User: The target is a WYL domain-containing protein from the bacterium Desmospora; the sequence may be only one domain of it. Target: MIDETLRQAIRQEVPVQMIYLDQKGCITQRWVRVQSISRADILVYCLHKRAYRRFKRERVLAAALEDWSFSRCGMTGSTGMIGVD
The starting binder is a nanobody, numbered here straight along its chain. Starting binder: QVQLQESGGGLVQAGGSLRLSCAAAGRTSSINMMGWFRQAPGKEREFVGTMLLSNGRTYYADSVKGRFIISRDNAKNTVYLQMNSLKPEDTAVYYCAAYRIHINLGRIEEYWGQGTQVTVSS

The predicted pose of the binder on its target:
Amino acid sequence: MIDETLRQAIRQEVPVQMIYLDQKGCITQRWVRVQSISRADILVYCLHKRAYRRFKRERVLAAALEDWSFSRCGMTGSTGMIGVD
Amino acid sequence: QVQLQESGGGLVQAGGSLRLSCAAAGRTSSINMMGWFRQAPGKEREFVGTMLLSNGRTYYADSVKGRFIISRDNAKNTVYLQMNSLKPEDTAVYYCAAYRIHINLGRIEEYWGQGTQVTVSS
């Protein structure tokens, strides 16, 4: 389900929370805007770093997006999709 | 809430093999990853390899690829590190690590074992 969450983030133009396994074996968490998905990599804009990065798809451990619904009379939110693969 | 116990360490000659085990106890049903790190004297702890428990996919440091193999039992409570073609530079304390990932809460829980010594003599 990770791939579907990433594709949905592209379609909806919203950030996604990504859990990633780096080459040092550290598990990292970051908010990104997904720009494109290739066979081996994803191109993202890292919101905290304000930079474009390429990440290996096989090392993305989980992704979740928040589906926000807002009205002027009130605020409603919904739970994002979670994929762990 | 999760306790990790390593076993199987010891002294082995270069070129030999050794199999480490890491048994997880406690609330283990939602652990996402289990894997291995090592620390040689005077060096920083370094990644050896890990397994994503949902699908069994493994990841290895370049220094051990092709020589070390991570496996698990059917209950997913125990992971193994089969170490083949051992070299003196593999001498280290080997630590088991387990991770529970709570993406909706933005939290990663880490659990570590106490370590088991592996010594590879020339």
What does the binding site look like, and how does the starting design sit on it?

Reply: WYL domains are often found in bacterial regulators of transcription. The site is mostly strand surface, with nonpolar Ile19, Leu21, Ile27, Leu61 and Ala62 to Ala64 beside polar Gln17, Thr28 and Gln29. Charged Glu58 and Arg59 lie on a neighbouring helix, and a loop holds Gln23 and Lys24.

The binder's CDR3 covers much of the nonpolar strand surface: Tyr99 and Ile108 meet Ile27, Ile101 meets Ile19, and Ile103 lies against Gln17, Ile19 and the three alanines. Met33 in CDR1 touches Leu61, Tyr59 in CDR2 reaches the helix, and framework Phe37 and Phe47 rest near Gly25. The structures and binding outcomes here are all computed, not measured, and may be mistaken.

User: The first step combines Y59P in CDR2 with N104T in CDR3. Tyr59 touches the target's Leu21 and Arg59, and its side chain hydrogen-bonds to the backbone of Glu58. Asn104 only grazes Ala64. Does this pair damage binding?

Reply: It does; predicted binding suffers, so the starting design remains the parent. Pro59 still touches Leu21, Glu58 and Arg59, but Thr104 has no lasting contact and the whole pose shifts. Proline lacks the hydroxyl that tyrosine uses for its hydrogen bond, which may contribute, though the two swaps are not separated.

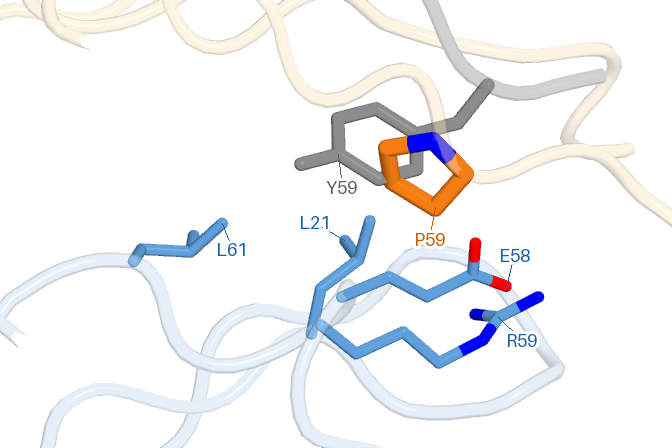
Close-up of Y59P near target residues Leu21, Glu58, Arg59 and Leu61, with the old side chain gray, the new one orange and the target's residues blue. These views use one predicted model apiece and draw its polar contacts as dashes; some don't hold up in repeat predictions, and the text doesn't count them.

User: Next is Y99V alone, in CDR3. Tyr99 lies against the target's Ile27. Does the binder attach better than before?

Reply: No, it is predicted to attach less well, and the parent is unchanged. Val99 touches Ile27 and also Met81, but the pose shifts, and Phe37 and Ile108 lose their contacts with Gly25 and Ile27. Valine is smaller and not aromatic, so it probably fills this spot less well than tyrosine.

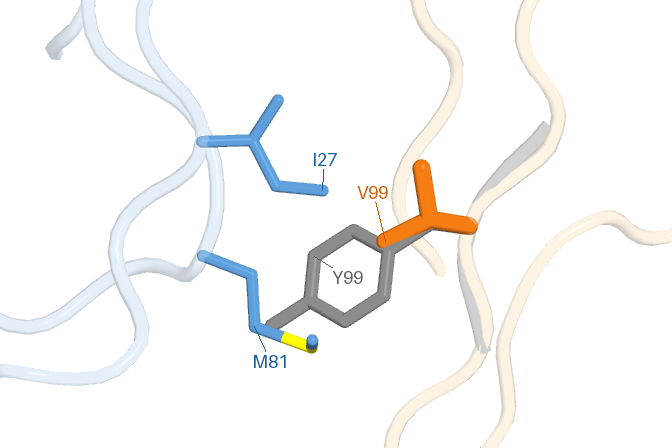
Close-up of Y99V with the old binder laid onto the new pose, showing target residues Ile27 and Met81.

User: Now four swaps together: M33E in CDR1, N55F in CDR2, and Y99H and I101L in CDR3. Met33 touches Leu61, Tyr99 touches Ile27 and Ile101 touches Ile19, while Asn55 has no lasting contact. What does the set do to the interaction?

Reply: It is predicted to loosen it severely, so the parent stays. The model finds no binding arrangement it can trust, which leaves no new contacts to interpret. Glu33 would bring a negative charge to a spot where methionine met nonpolar Leu61, a plausible problem, but any of the four could be responsible.

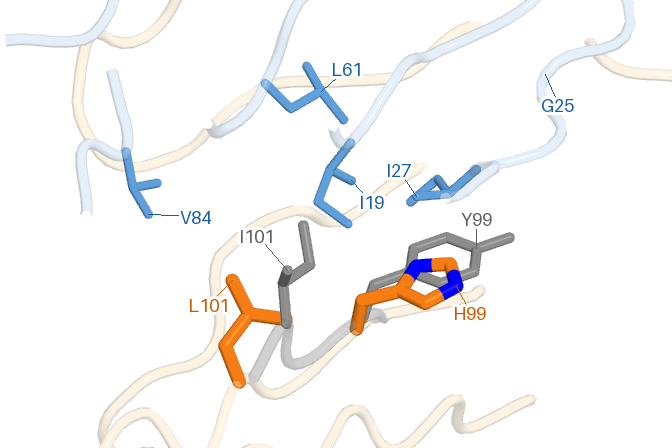
Close-up of I101L and Y99H laid onto the earlier design's pose, near target residues Ile19, Gly25, Ile27, Leu61 and Val84.

User: This step is G106Y, in CDR3. Gly106 has no side chain to offer and only brushes Gln17 and Gln29. Does binding go down?

Reply: No, it is predicted to stay about level, and the swap isn't carried forward. Tyr106 makes fuller contact with Gln17 and Gln29, reaches Trp31 and hydrogen-bonds to Glu66. The pose shifts as well, which may offset what the larger side chain adds.

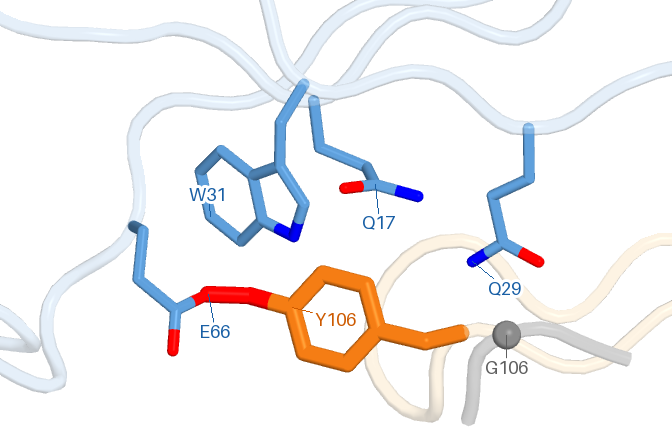
Close-up of G106Y with target residues Gln17, Gln29, Trp31 and Glu66.

User: Two neighbours in CDR2 change next, S54N and N55H. Neither Ser54 nor Asn55 has a lasting contact with the target. Does the pair reduce the binder's affinity?

Reply: Yes, predicted affinity decreases, and the parent stands. Asn54 still touches nothing, while His55 now meets the target's Asp85. An added contact would not suggest a loss, so the contacts don't explain this result.

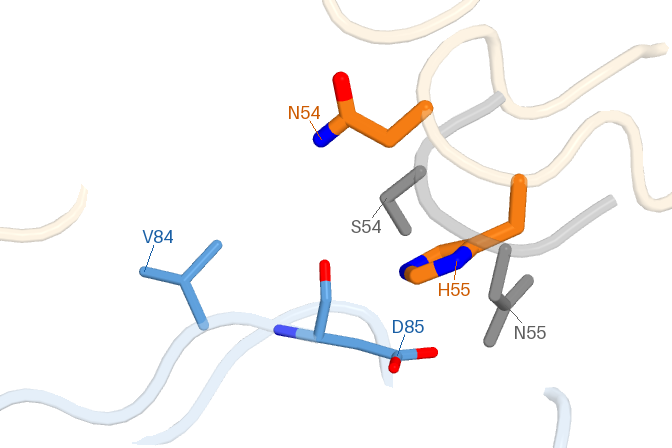
Close-up of N55H and S54N near target residues Val84 and Asp85.

User: Now I101F alone, in CDR3. Ile101 touches the target's Ile19. Which binds more tightly, this variant or the parent?

Reply: The I101F variant, by a large predicted margin, so it becomes the new parent. Phe101 keeps Ile19 and adds Leu61. Nearby, Ile108 gains Ile19, and the backbone hydrogen bond of Ile103 moves from Gln17 to Gln29. The larger aromatic ring probably covers more of this nonpolar surface, and here no other swap shares the credit.

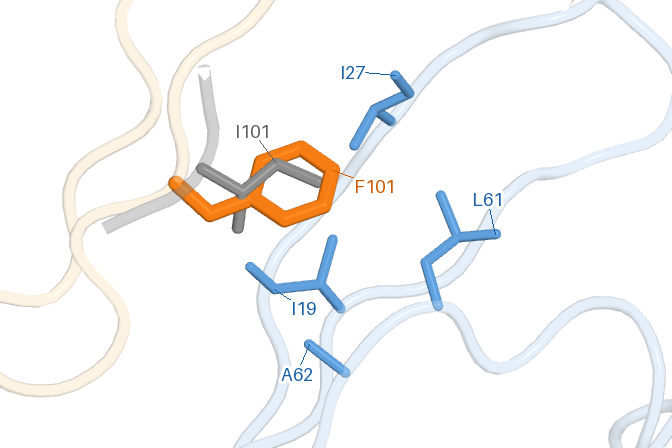
Close-up of I101F with target residues Ile19, Ile27, Leu61 and Ala62.

User: From the Phe101 parent, four CDR3 swaps come together: F101D, I103V, G106A and R107S. Phe101 touches Ile19 and Leu61. Ile103 touches Gln17, Ile19 and Ala62 to Ala64, with a backbone hydrogen bond to Gln29. Gly106 and Arg107 just brush Gln29. Does the set damage binding?

Reply: It does; binding is predicted to suffer heavily, and the Phe101 parent stays. No trustworthy pose emerges, so the new contacts can't be read. Asp101 would set a negative charge against nonpolar Ile19 and Leu61, a likely contributor, though the other three swaps can't be cleared.

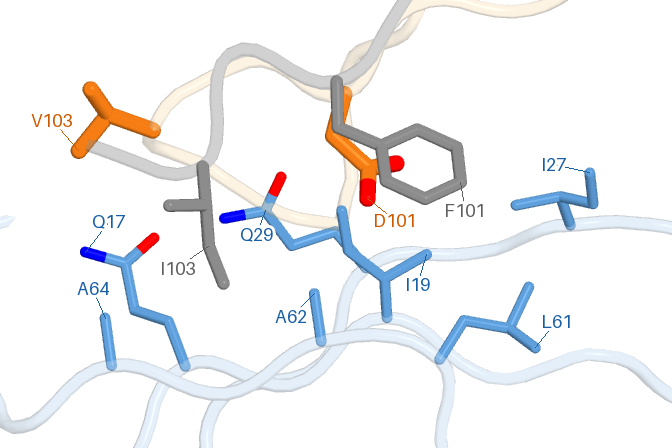
Close-up of I103V and F101D laid onto the earlier design's pose, near target residues Gln17, Ile19, Ile27, Gln29, Leu61, Ala62 and Ala64.

User: The next step pairs H102R with I103F, both in CDR3. His102 only skims Gln29, and Ile103 has the broad contacts just described. Does the binder attach better than before?

Reply: No, about as before, by prediction, so neither swap is kept. Phe103 covers the same five residues as isoleucine did, with its backbone hydrogen bond now to Gln17, while Arg102 has no lasting contact. Phe101 also gains Ala62, and Ile108 gains Gln29. Phenylalanine seems to fit at 103, but these extra contacts bring no clear predicted benefit.

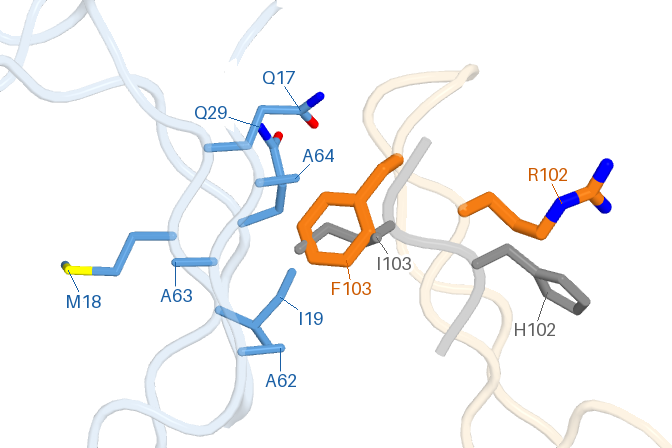
Close-up of I103F and H102R with target residues Gln17, Met18, Ile19, Gln29 and Ala62 to Ala64.

User: Four swaps again: L52P and Y59R in CDR2, I103W and G106L in CDR3. Leu52 touches Leu61. Tyr59 touches Leu21, Glu58, Arg59 and Leu61 and hydrogen-bonds to the backbone of Glu58. Ile103 has its five contacts, and Gly106 grazes Gln29. What happens to the interaction?

Reply: It is predicted to loosen greatly, and the parent holds. Trp103 keeps all five contacts and Leu106 gains Gln17, but Pro52 touches nothing. The binder's Arg59 keeps the hydrogen bond yet loses Leu21 and the target's Arg59. The pose shifts, and Phe101 loses Leu61. Two like charges near each other at the helix may be unfavourable, but the swaps can't be told apart.

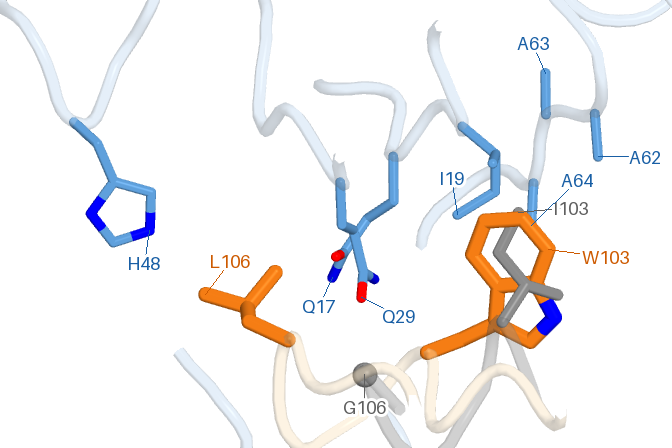
Close-up of I103W and G106L near target residues Gln17, Ile19, Gln29, His48 and Ala62 to Ala64.

User: Now Y59D in CDR2 with I108K in CDR3. Tyr59 has the helix contacts just listed, and Ile108 touches Ile19, Ile27 and Thr28. Is binding going down?

Reply: Yes, it is predicted to go down sharply, so the parent is unchanged. The model settles on no dependable pose, and new contacts can't be assigned. Lys108 would put a positive charge against the nonpolar surface that isoleucine covered, a reasonable suspect, but Asp59 changes at the same time.

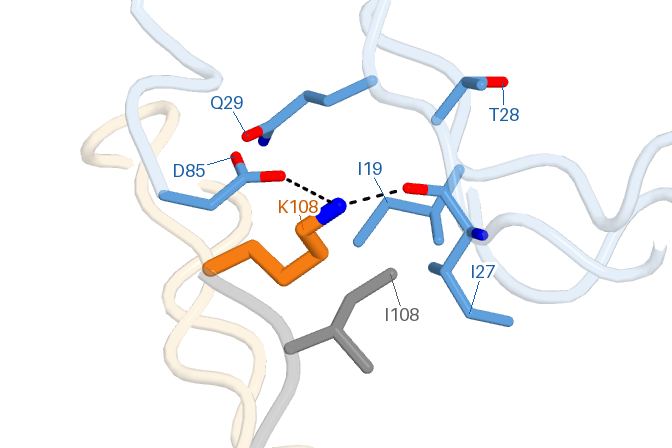
Close-up of I108K near target residues Ile19, Ile27, Thr28, Gln29 and Asp85.

User: I103F returns, this time with M33V in CDR1. Met33 touches Ile27 and Leu61 in this parent, and Ile103 has its usual five contacts. Does the pair reduce affinity?

Reply: No, predicted affinity increases, and both swaps are carried forward. Val33 keeps Ile27 but gives up Leu61. Phe103 holds all five residues, with its backbone hydrogen bond to Gln17. Arg57 gains Glu58, Phe101 gains Ala62 and Ile108 gains Gln29. The added contacts may help, but the pair doesn't show which swap matters more.

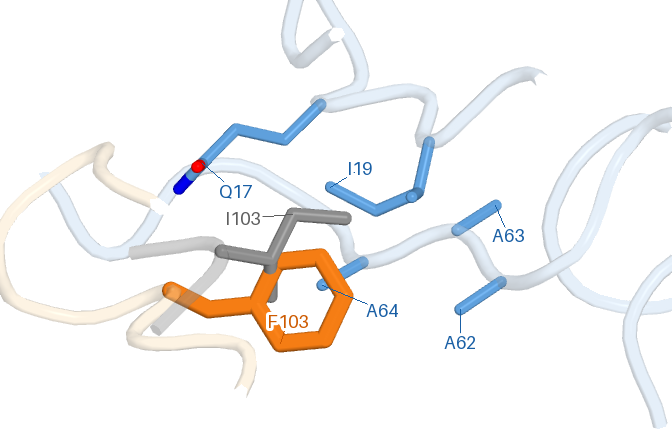
Close-up of I103F with the old binder laid onto the new pose, showing target residues Gln17, Ile19 and Ala62 to Ala64.

User: With Val33, Phe101 and Phe103 in the parent, the next step is F103G with R107P, both in CDR3. Phe103 touches Gln17, Ile19 and Ala62 to Ala64, and Arg107 touches nothing lastingly. Which binds more tightly, the variant or the parent?

Reply: The parent does, by prediction, and it stays. Gly103 loses every lasting contact, including the backbone hydrogen bond, and Pro107 merely brushes Gln29. Ile108 also loses Thr28. Glycine has no side chain to cover the nonpolar patch, which probably matters, though Pro107 may play a part.

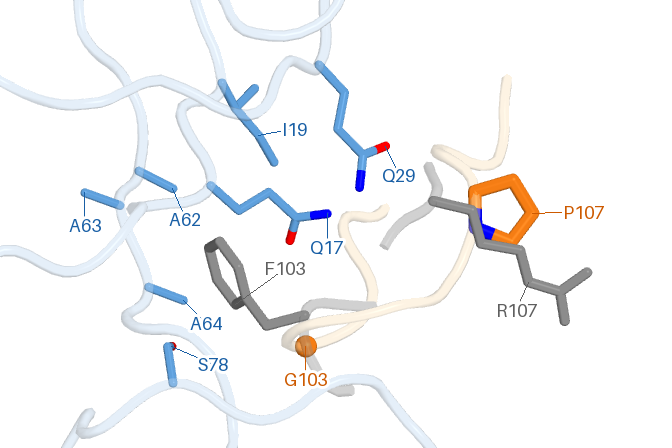
Close-up of F103G and R107P near target residues Gln17, Ile19, Gln29, Ala62 to Ala64 and Ser78.

User: R100I and R107I come together in CDR3. Neither arginine has a lasting contact with the target. Does replacing both damage binding?

Reply: It doesn't; predicted binding is about stable, and the parent is kept. Ile100 and Ile107 touch nothing lastingly either, though Phe101 loses its contact with Ile27. Since neither arginine was engaged, losing their charges may simply cost little.

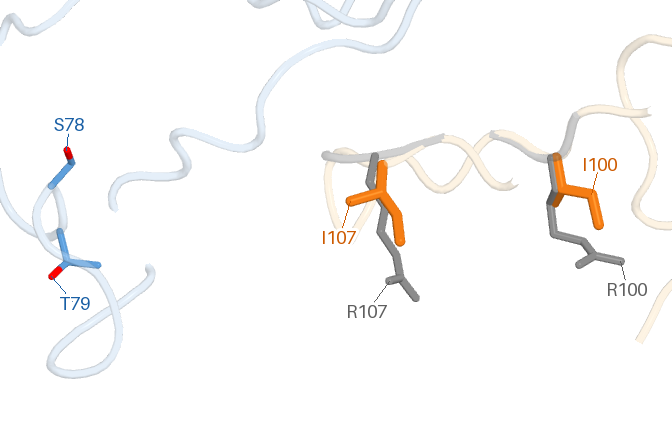
Close-up of R107I and R100I near target residues Ser78 and Thr79.

User: Now R57Y in CDR2 with Y99F in CDR3. Arg57 forms a salt bridge with the target's Glu58, and Tyr99 touches Ile27. Does the binder attach better?

Reply: No, it is predicted to attach far less well, so the parent remains. Tyr57 has no lasting contact, while Phe99 still touches Ile27. Phe37 loses Gly25, and Thr50 loses Leu21. Giving up a positive charge beside negative Glu58 is one likely cost, but Y99F may share the blame.

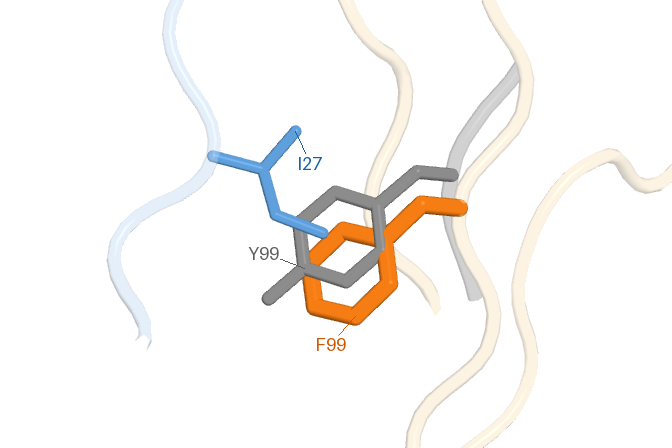
Close-up of Y99F near target residue Ile27.

User: Four CDR3 swaps follow: R100I, H102R, N104D and I108V. Arg100 and His102 have no lasting contact, Asn104 only grazes Asp67, and Ile108 touches Ile19, Ile27, Thr28 and Gln29. What does the set do to the interaction?

Reply: It is predicted to tighten it, and all four swaps join the parent. Yet Ile100, Arg102 and Asp104 have no lasting contacts, Val108 keeps only Ile19 and Ile27, and Phe101 loses Ile27. Fewer contacts accompany a better prediction, so they don't explain the gain, and no single swap can claim it.

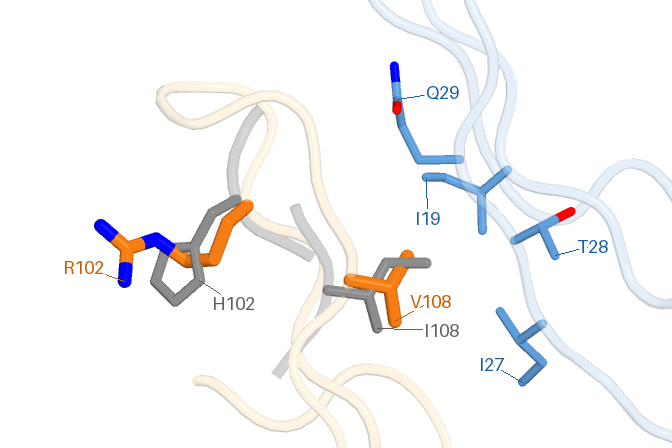
Close-up of I108V and H102R near target residues Ile19, Ile27, Thr28 and Gln29.

User: From that parent, Y99L is joined by V108I, which restores the earlier isoleucine. Tyr99 touches Ile27, and Val108 touches Ile19 and Ile27. Does binding go down?

Reply: Yes, it is predicted to go down, and the parent keeps Tyr99 and Val108. Leu99 still reaches Ile27, and Ile108 regains Thr28 and Gln29. However, Phe37 loses Gly25 and Thr50 loses Leu21. Leucine lacks tyrosine's aromatic ring and hydroxyl, which may matter, but the return to isoleucine is not ruled out.

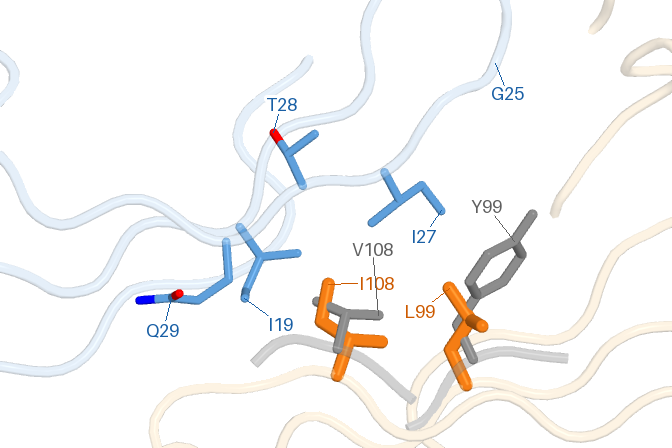
Close-up of V108I and Y99L near target residues Ile19, Gly25, Ile27, Thr28 and Gln29.

User: This step is R57K alone, in CDR2. Arg57 touches Glu58 and forms a salt bridge with it. Does the swap reduce affinity?

Reply: No, predicted affinity seems about steady, and arginine stays in the parent. Lys57 only grazes Glu58. It does keep the positive charge near that negative residue, which may be why the weaker contact costs little.

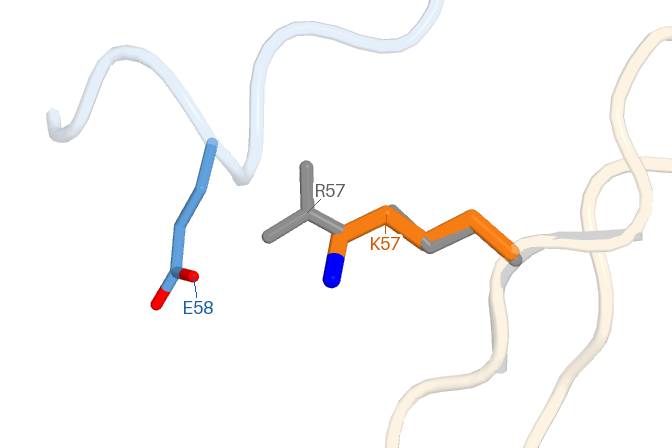
Close-up of R57K near target residue Glu58.

User: Which design is the best overall?

Reply: The parent that entered the R57K step. It differs from the start by M33V, R100I, I101F, H102R, I103F, N104D and I108V, and is predicted to bind far better than the starting design. Final binder: QVQLQESGGGLVQAGGSLRLSCAAAGRTSSINVMGWFRQAPGKEREFVGTMLLSNGRTYYADSVKGRFIISRDNAKNTVYLQMNSLKPEDTAVYYCAAYIFRFDLGRVEEYWGQGTQVTVSS

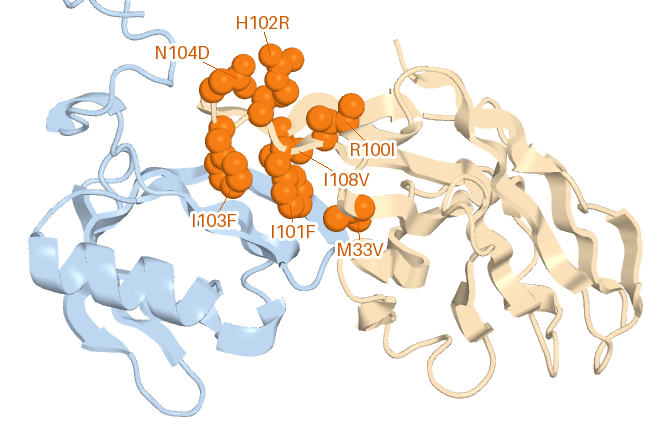
The whole final complex, with the target pale blue, the binder pale orange and the side chains that differ from the start shown as orange spheres.

User: So what does this target want from a binder?

Reply: The predictions favor a broad nonpolar CDR3 surface against the strands, anchored by CDR2 at the helix. The clearest lesson is at 101, where phenylalanine alone brings a large predicted gain by covering Ile19 and Leu61. At 103, a large nonpolar side chain suits Gln17, Ile19 and the alanines. Phenylalanine appears in the best design, but its own share is unproven, and tryptophan kept the contacts within a set that failed.

Tyrosine is favored at 99: valine alone is predicted to weaken binding, and the sets with histidine, phenylalanine or leucine also fall. Tyrosine is likewise the safest choice at 59, where proline, arginine and aspartate all appear in losing combinations. At 57, a positive charge facing Glu58 looks useful, and lysine does about as well as arginine.

Small nonpolar side chains seem suitable at 33 and 108, though valine's benefit at either is not isolated. Charges at 33, 101 and 108 are best avoided, with the caution that each was tried only alongside other swaps. Extra contacts are no guarantee either: Tyr106 gains several without a predicted improvement, and the set that brought in Val108 improves while losing some.